Substitutions in a minibinder against a Sphingobium DUF2147 protein

A leucine on a loop of the target, approached by several binder helices at once, was the most distinctive residue of the site. Beside that loop lay strands with a mixture of nonpolar and charged side chains. The target was a DUF2147 domain-containing protein from Sphingobium sp., possibly a single domain of it, and the binder was an 88-residue minibinder. All structures and binding effects here were computed, and would need experiments to confirm them.

Target sequence: MRHLVLPLLMLASTPALAADQFDLACQGYKWTKLGGSGEAYNFRVRVDLAAKKWCDGECKAAQSIVSVADDKLVLLDEGTLNSRMEVAREATFDRKAGNYHYKFLQSRPADDYLEYQGKCTTEAFTPFPG

Starting binder sequence: MVRIIIREGDDGRIYVYVERDDRFRFRSRRERKRYYRRLFRLLKRYSRRLREVSDDRFDRLLDDVLDDEEDVYHFFRLIVVRYFPMIR

Backbone model:
């Protein structure tokens, strides 16, 4: 007996899911002095949303993502508001605008300041080391 | 005295500067605390994130730093870094 082969209309369920792993290739500006001139600064960030891990630069080690939301990633948030706060550090990525922003100030004993921001495009993920 | 300067940038964003102002000295701890409470409330007008910090929480933090004007200065600088765009 021959099996009846039904013509199969393949419904491709193509979820338009964002990739869970990606690099951000960013072009922007860096400031190393409060009130100073900025300089052109290009940088990359590696993001793994499933693992909630990220890194930037040479990526010596992956770091935990603080929070993941539809419109915003908070990658780093140091300097919990308290009376002994000596450092503020924040790294965020606005997923809607494609904007990355890093801020750092250590106010004591002398200013240690770094800020950079960039417009980023999504590229293929580079695996974390190790 | 810690002074706050608020400037609208050409990009429409609000930039906040923190300075020391030697032209004025407070007459009492109560006057100093009242001034910095008002300063905090002024900053809240310009930052939705900062409005989430309760007045009671701010009062406790302020009491911890209030006796040293240098401590107050650094405290407000770090608040500004946390909640506002940095100086350009």
């Amino acid at each position: 007996m021959r099996h009846l082969v039904l013509p199969l209309l393949m419904l491709a369920s193509t979820p338009a899911l964002a990739a869970d792993q990606f690099d951000l290739a960013c072009q922007g500006y860096k400031w190393t002095k409060l009130g100073g001139s900025g300089e052109a600064y290009n940088f990359r960030v590696r993001v793994d949303l499933a693992a909630k891990k990220w890194c930037d630069g040479e990526c010596k080690a992956a770091q935990s993502i603080v929070s993941v939301a539809d419109d915003k990633l908070v990658l780093l948030d140091e300097g919990t508001l308290n009376s002994r706060m000596e450092v503020a550090r924040e790294a965020t990525f606005d997923r809607k605008a494609g904007n990355y922003h890093y801020k750092f100030l250590q106010s004591r004993p002398a200013d240690d300041y770094l800020e950079y921001q960039g417009k980023c495009t999504t590229e293929a993920f580079t695996p974390f080391p190790g | 005295m810690v002074r706050i300067i608020i400037r609208e940038g050409d990009d429409g964003r609000i930039y906040v500067y923190v300075e020391r102002d030697d032209r004025f000295r407070f007459r009492s701890r109560r006057e100093r605390k009242r001034y910095y409470r008002r300063l905090f409330r002024l900053l809240k007008r310009y930052s939705r994130r900062l409005r989430e910090v309760s007045d009671d929480r701010f009062d406790r933090l302020l009491d911890d730093v209030l006796d040293d004007e240098e401590d107050v200065y650094h405290f407000f600088r770090l608040i500004v870094v946390r909640y506002f765009p940095m100086i350009r």

In the starting model that leucine, target L81, was surrounded by binder V53, L61, F75 and I79. Helix 3 of the binder lay against this target loop, while helix 4 and the tail after it reached across the strands. Each mutant was compared with the parent sequence, meaning the best design up to that point.

The predicted affinity of the R13Q variant, set against the parent sequence, came out about even. Binder R13, on strand 2, only grazed target Q117, and the glutamine formed no lasting contact. Its charge seemed to matter little at the fringe of the site, and R13 was kept.

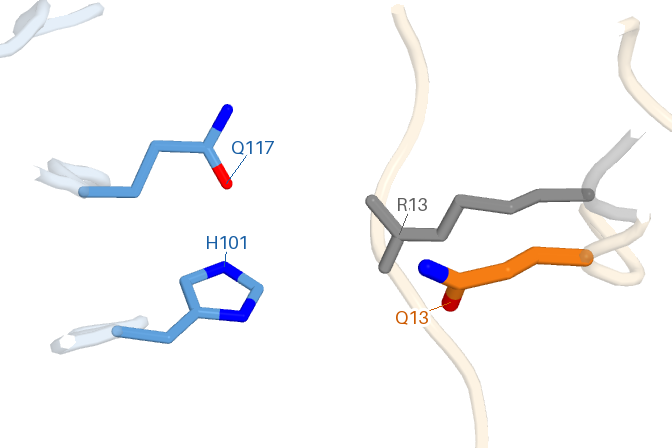
R13Q near target H101 and Q117, with the old side chain in gray, the new one in orange and target residues in blue. Only one of the repeated predictions is pictured each time, with dashes for its possible hydrogen bonds; the text counts only contacts that most of the models share.

The V81F mutant was expected to bind the target far more avidly than the parent sequence. On helix 4, the valine had rested against target A88 and L105, with a backbone hydrogen bond to K103. Phenylalanine kept these and also packed against target K103, F104 and Y113, suggesting that the ring covered a patch too broad for valine. Binder L78 lost touch with target V87 and A88, and binder F84 lost its backbone hydrogen bond to K103, but the gain apparently outweighed this. V81F was carried forward.

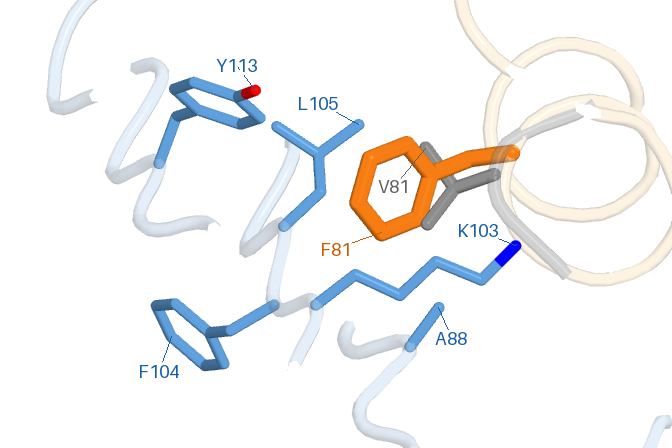
V81F with target A88, K103, F104, L105 and Y113.

Following L78A, the target was predicted to be bound far worse than by the parent sequence. The leucine, in the middle of helix 4, had lain against target M85, E86, L105 and S107, whereas alanine reached only M85. The shorter side chain probably left a gap in the center of the interface, and the substitution was dropped.

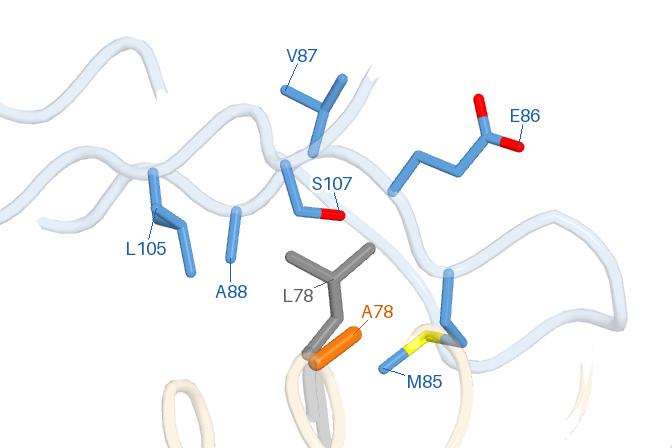
L78A with target M85, E86, V87, A88, L105 and S107.

In modelled binding, the R77T variant was severely impaired. Binder R77 on helix 4 had made a hydrogen bond to target S107 and a salt bridge to target D111. The threonine could not be placed reliably, so its contacts were uncertain, but a short, neutral side chain could not have replaced the salt bridge. R77 stayed.

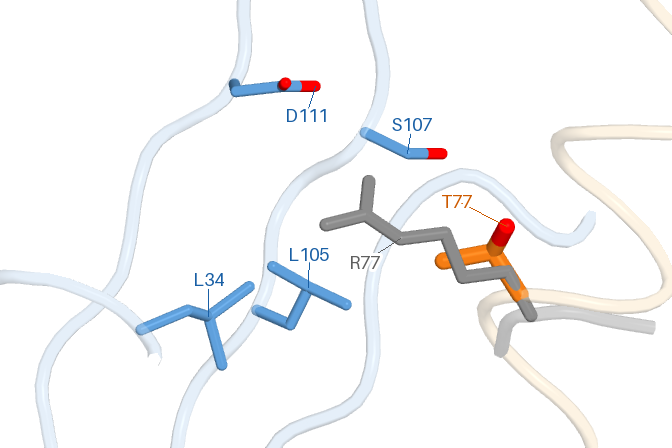
R77T with target L34, L105, S107 and D111.

Under D64Y, the computed interface became neither clearly stronger nor weaker. The aspartate on helix 3 had both touched target S83 and hydrogen-bonded to it, while tyrosine kept only the packing. That hydrogen bond appeared dispensable, or else the ring made up for it. The parent sequence was retained.

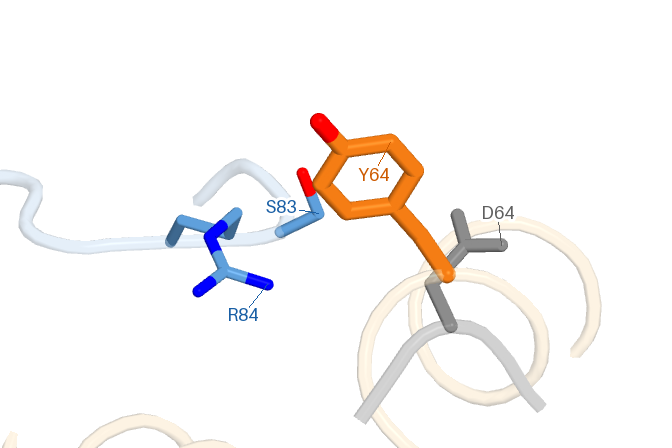
D64Y with target S83 and R84.

Set against the parent sequence, the Y83N variant came out ahead in predicted affinity. The tyrosine at the end of helix 4 had only brushed target L81, and asparagine had no consistent partner on the target. Elsewhere, binder F75 regained the contact with target L81 seen in the starting model. Removing the bulky ring may have let the helix settle against the loop, an indirect benefit. Y83N joined V81F in the parent sequence.

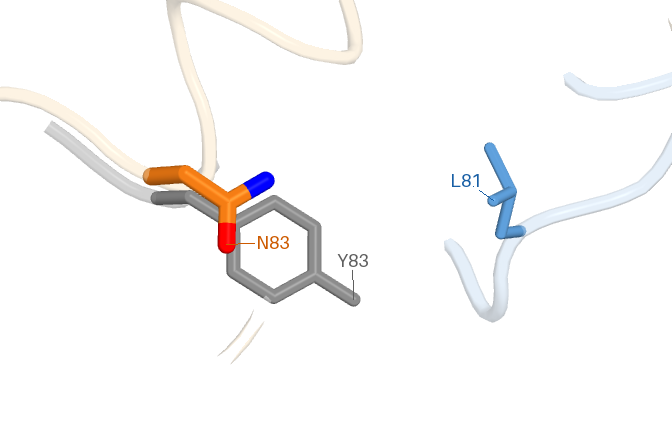
Y83N with target L81.

The R88Q mutant was predicted to bind more avidly than the parent sequence. The arginine at the tip of the binder's tail had leaned on target W31 and formed a salt bridge with target E115, whereas glutamine held no stable contact. These losses did not explain the gain, though they cautioned against assuming that every modelled salt bridge helps. R88Q was adopted.

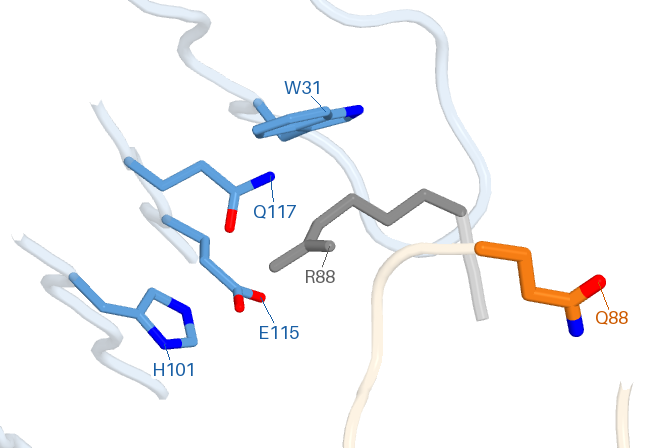
R88Q with target W31, H101, E115 and Q117.

After L78D, the target was expected to be held far more weakly than by the parent sequence. The leucine had fitted against target M85, E86, L105 and S107, while the position of the aspartate was uncertain. Burying a carboxylate among largely nonpolar groups would strip it of water with little in return, a likely reason for the drop. L78 was kept.

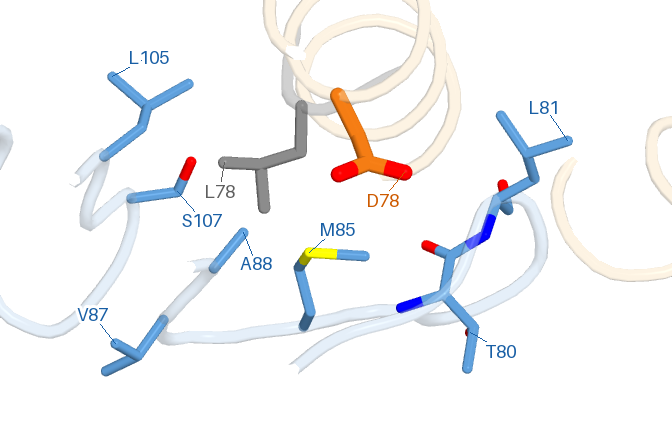
L78D with target T80, L81, M85, V87, A88, L105 and S107.

In computed binding, the F75W variant was improved. Phenylalanine at this helix 4 position had contacted only target L81. Tryptophan kept that contact, extended to target M85 and hydrogen-bonded to the backbone of target N82. The indole offered a broader face and an NH donor, both plausibly suited to a loop with nonpolar side chains and accessible backbone. Binder L78 also regained its packing with target V87, as did binder R82 with target G79. F75W was carried forward.

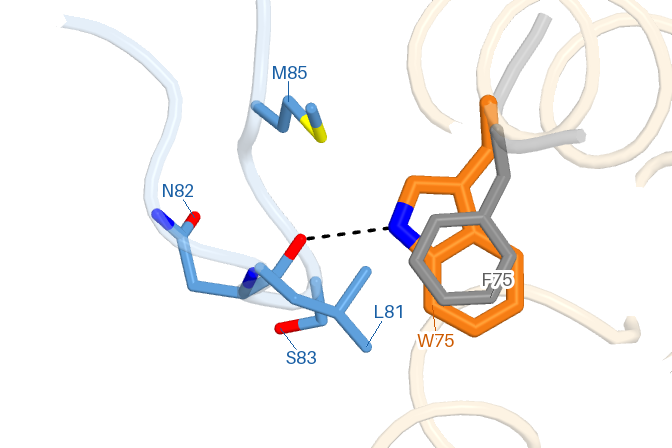
F75W with target L81, N82, S83 and M85.

Under M86A, the predicted strength of the interface stayed about the same. In the binder's tail, methionine and alanine alike only skimmed target L34, Y113 and E115, so the longer side chain seemed to contribute little. The substitution was not taken up.

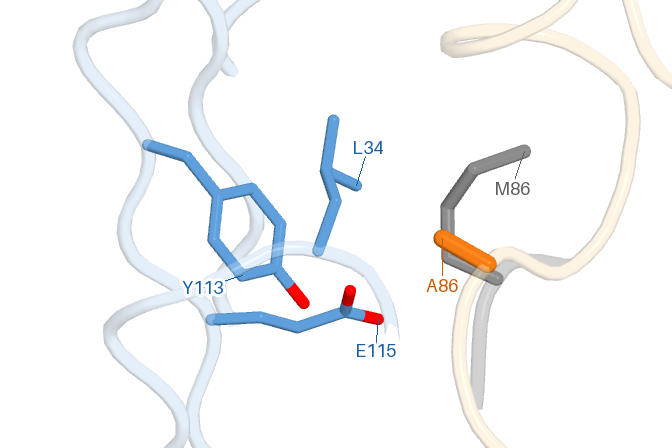
M86A with target L34, Y113 and E115.

The computed affinity of the R77N variant came out far behind that of the parent sequence. The arginine's links to target S107 and D111 disappeared, leaving asparagine in faint contact with target L105. Together with the threonine result, this suggested that polarity alone was insufficient and that the position needed arginine's reach, its charge or both. R77 again stayed.

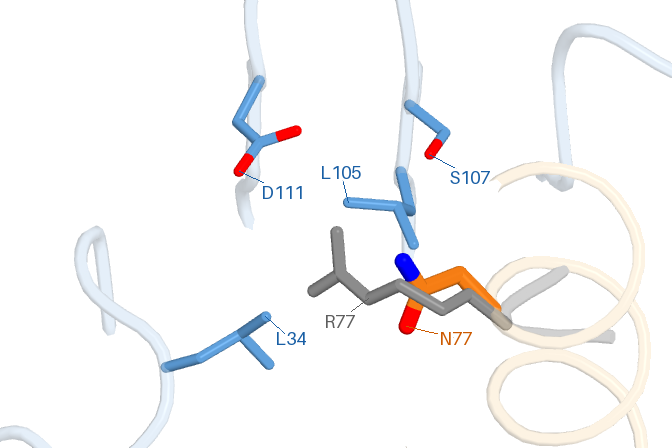
R77N with target L34, L105, S107 and D111.

The R82D mutant was expected to bind far less avidly than the parent sequence. Binder R82 on helix 4 had formed a salt bridge with target D77 and lain against target G79, hydrogen-bonding to its backbone. Aspartate gave these up and put a negative charge near D77, probably turning attraction into repulsion. Binder V65 also lost contact with target S83, and the backbone hydrogen bond from binder F84 to target K103, which had returned in the parent sequence, was broken. R82D was discarded.

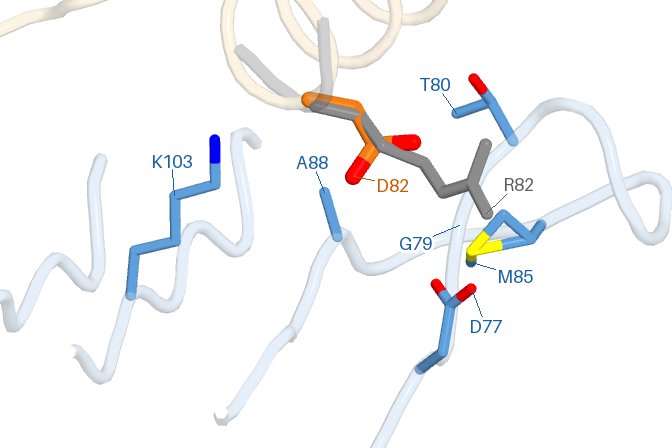
R82D with target D77, G79, T80, M85, A88 and K103.

Following R57K, the target was predicted to be bound about as well as by the parent sequence. The arginine on helix 3 had donated a hydrogen bond to the backbone of target L81, a residue that lysine merely grazed. Losing the bond had little apparent cost, and the parent sequence stood.

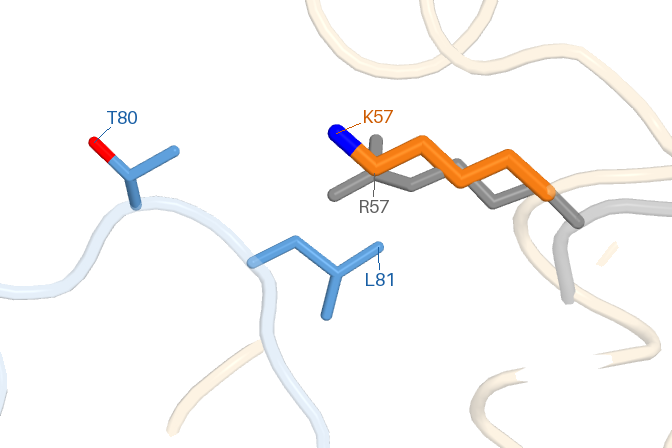
R57K with target T80 and L81.

As for modelled binding, the R57Y variant was essentially unchanged. Tyrosine took over the hydrogen bond to the backbone of target L81. Lysine had kept the charge without the bond, and tyrosine kept the bond without the charge, so neither feature alone looked essential. R57 was left in place.

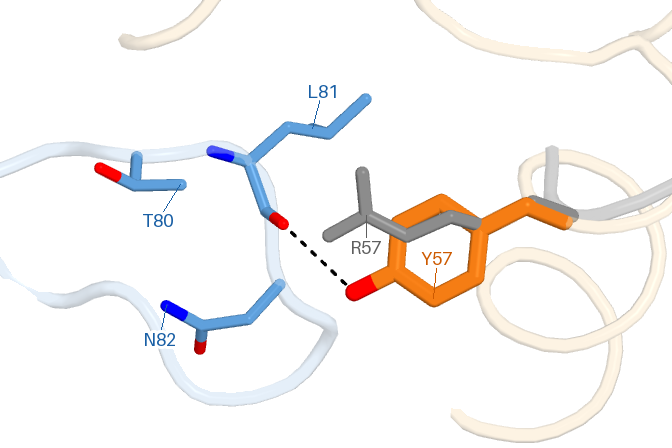
R57Y with target T80, L81 and N82.

Under F81H, the interface was predicted to become much weaker. Histidine preserved the packing against target K103, F104, L105 and Y113 and the backbone hydrogen bond to K103, and added a bond to the backbone of F104. It lost target A88, which binder L78 picked up. The smaller, more polar ring probably suited this nonpolar patch poorly, with the added bond failing to repay the cost of burying it. F81 was retained.

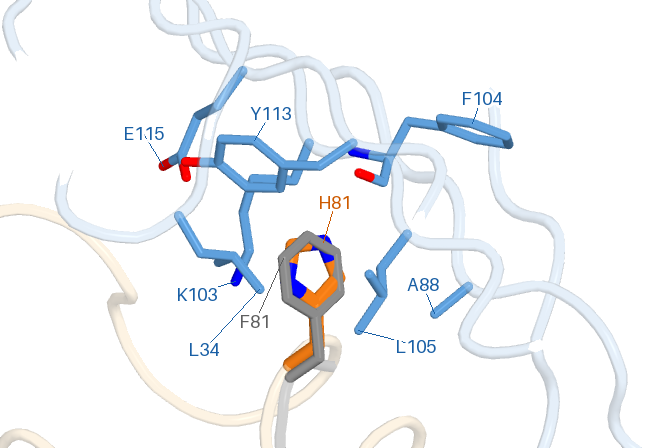
F81H with target L34, A88, K103, F104, L105, Y113 and E115.

The F81I variant came out far behind the parent sequence in predicted affinity. Isoleucine kept the backbone hydrogen bond to target K103 but packed only against L105 and Y113. Binder L78 traded target S107 for A88, and binder M86 settled on target L34, without making up the difference. Like the original valine, a branched aliphatic side chain seemed unable to cover the surface that the flat ring did. The substitution was dropped.

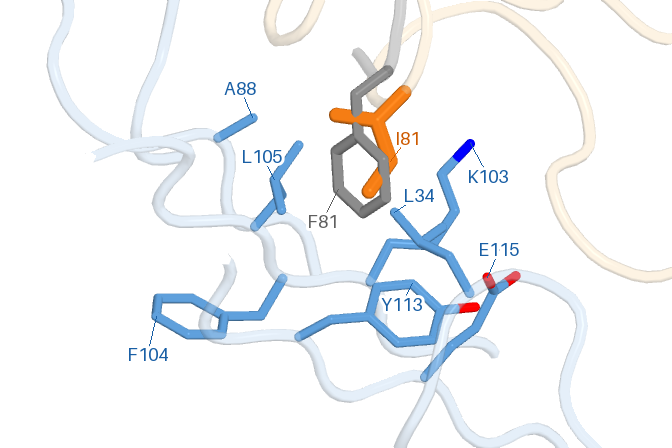
F81I with target L34, A88, K103, F104, L105, Y113 and E115.

The L78F mutant was computed to bind far less avidly than the parent sequence. Phenylalanine matched the leucine's contacts with target M85, E86, V87, L105 and S107 and added A88, while binder R49 gained a salt bridge to target D77. The contacts therefore did not account for the loss. One possibility was that the rigid ring was too large or awkwardly shaped for the space. L78 remained.

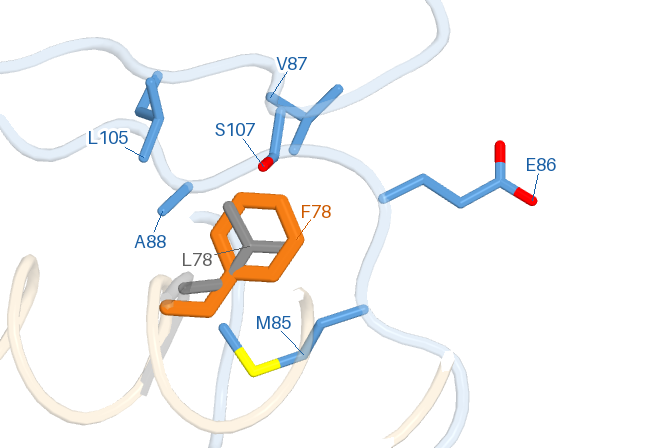
L78F with target M85, E86, V87, A88, L105 and S107.

Following F84Q, the target was expected to be bound worse than by the parent sequence. Binder F84, just past helix 4, had made a backbone hydrogen bond to target K103, whereas glutamine made no persistent contact. Binder I87 also came away from target W31 and E115, although binder R77 gained packing with target L105 and binder R82 a backbone hydrogen bond to K103. Since glutamine has the same backbone atoms, the ring may have served to hold the tail in position. F84 was kept.

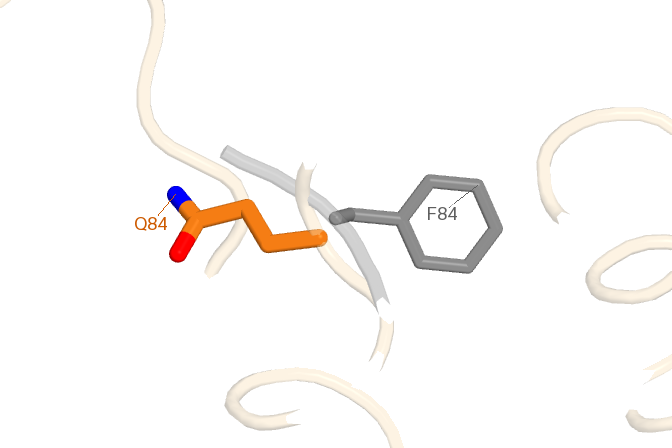
F84Q, with no target residue near enough to be drawn.

The best design overall was F75W+V81F+Y83N+R88Q. It was predicted to bind far better than the starting design, and its interface was modelled with confidence.

Final binder sequence: MVRIIIREGDDGRIYVYVERDDRFRFRSRRERKRYYRRLFRLLKRYSRRLREVSDDRFDRLLDDVLDDEEDVYHWFRLIVFRNFPMIQ

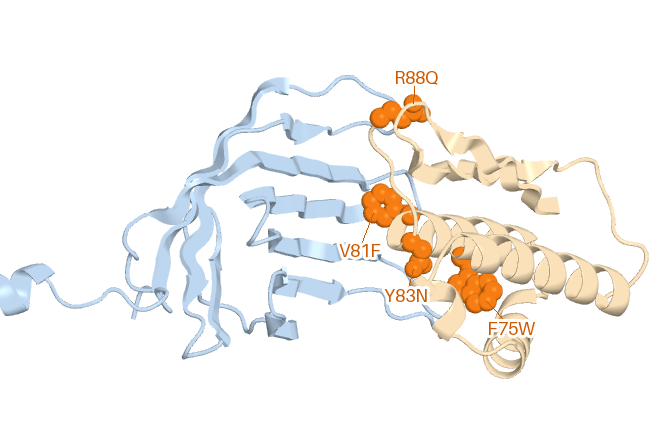
The whole final complex, with the target in pale blue, the binder in pale orange and the side chains that differ from the start as orange spheres.

The predictions favored an interface carried by binder helix 4, with closely fitted nonpolar side chains at its center. Position 81 did best with phenylalanine spread over target A88, K103, F104, L105 and Y113, and much worse with valine, isoleucine or histidine. Position 78 called for leucine between target M85 and L105, as the smaller, charged and aromatic replacements all fell far short. At position 75, tryptophan was preferred, covering target L81 and M85 and bonding to the backbone of N82.

Around that center, the predictions favored arginines at binder positions 77 and 82, paired with target D111 and D77 respectively. They argued against short neutral residues at the former and an acid at the latter. Toward the binder's C terminus, they favored keeping F84, with asparagine over tyrosine at 83 and glutamine over arginine at 88, although these effects appeared indirect. Binder positions 13, 57, 64 and 86 accepted the substitutions tried with little change in predicted binding.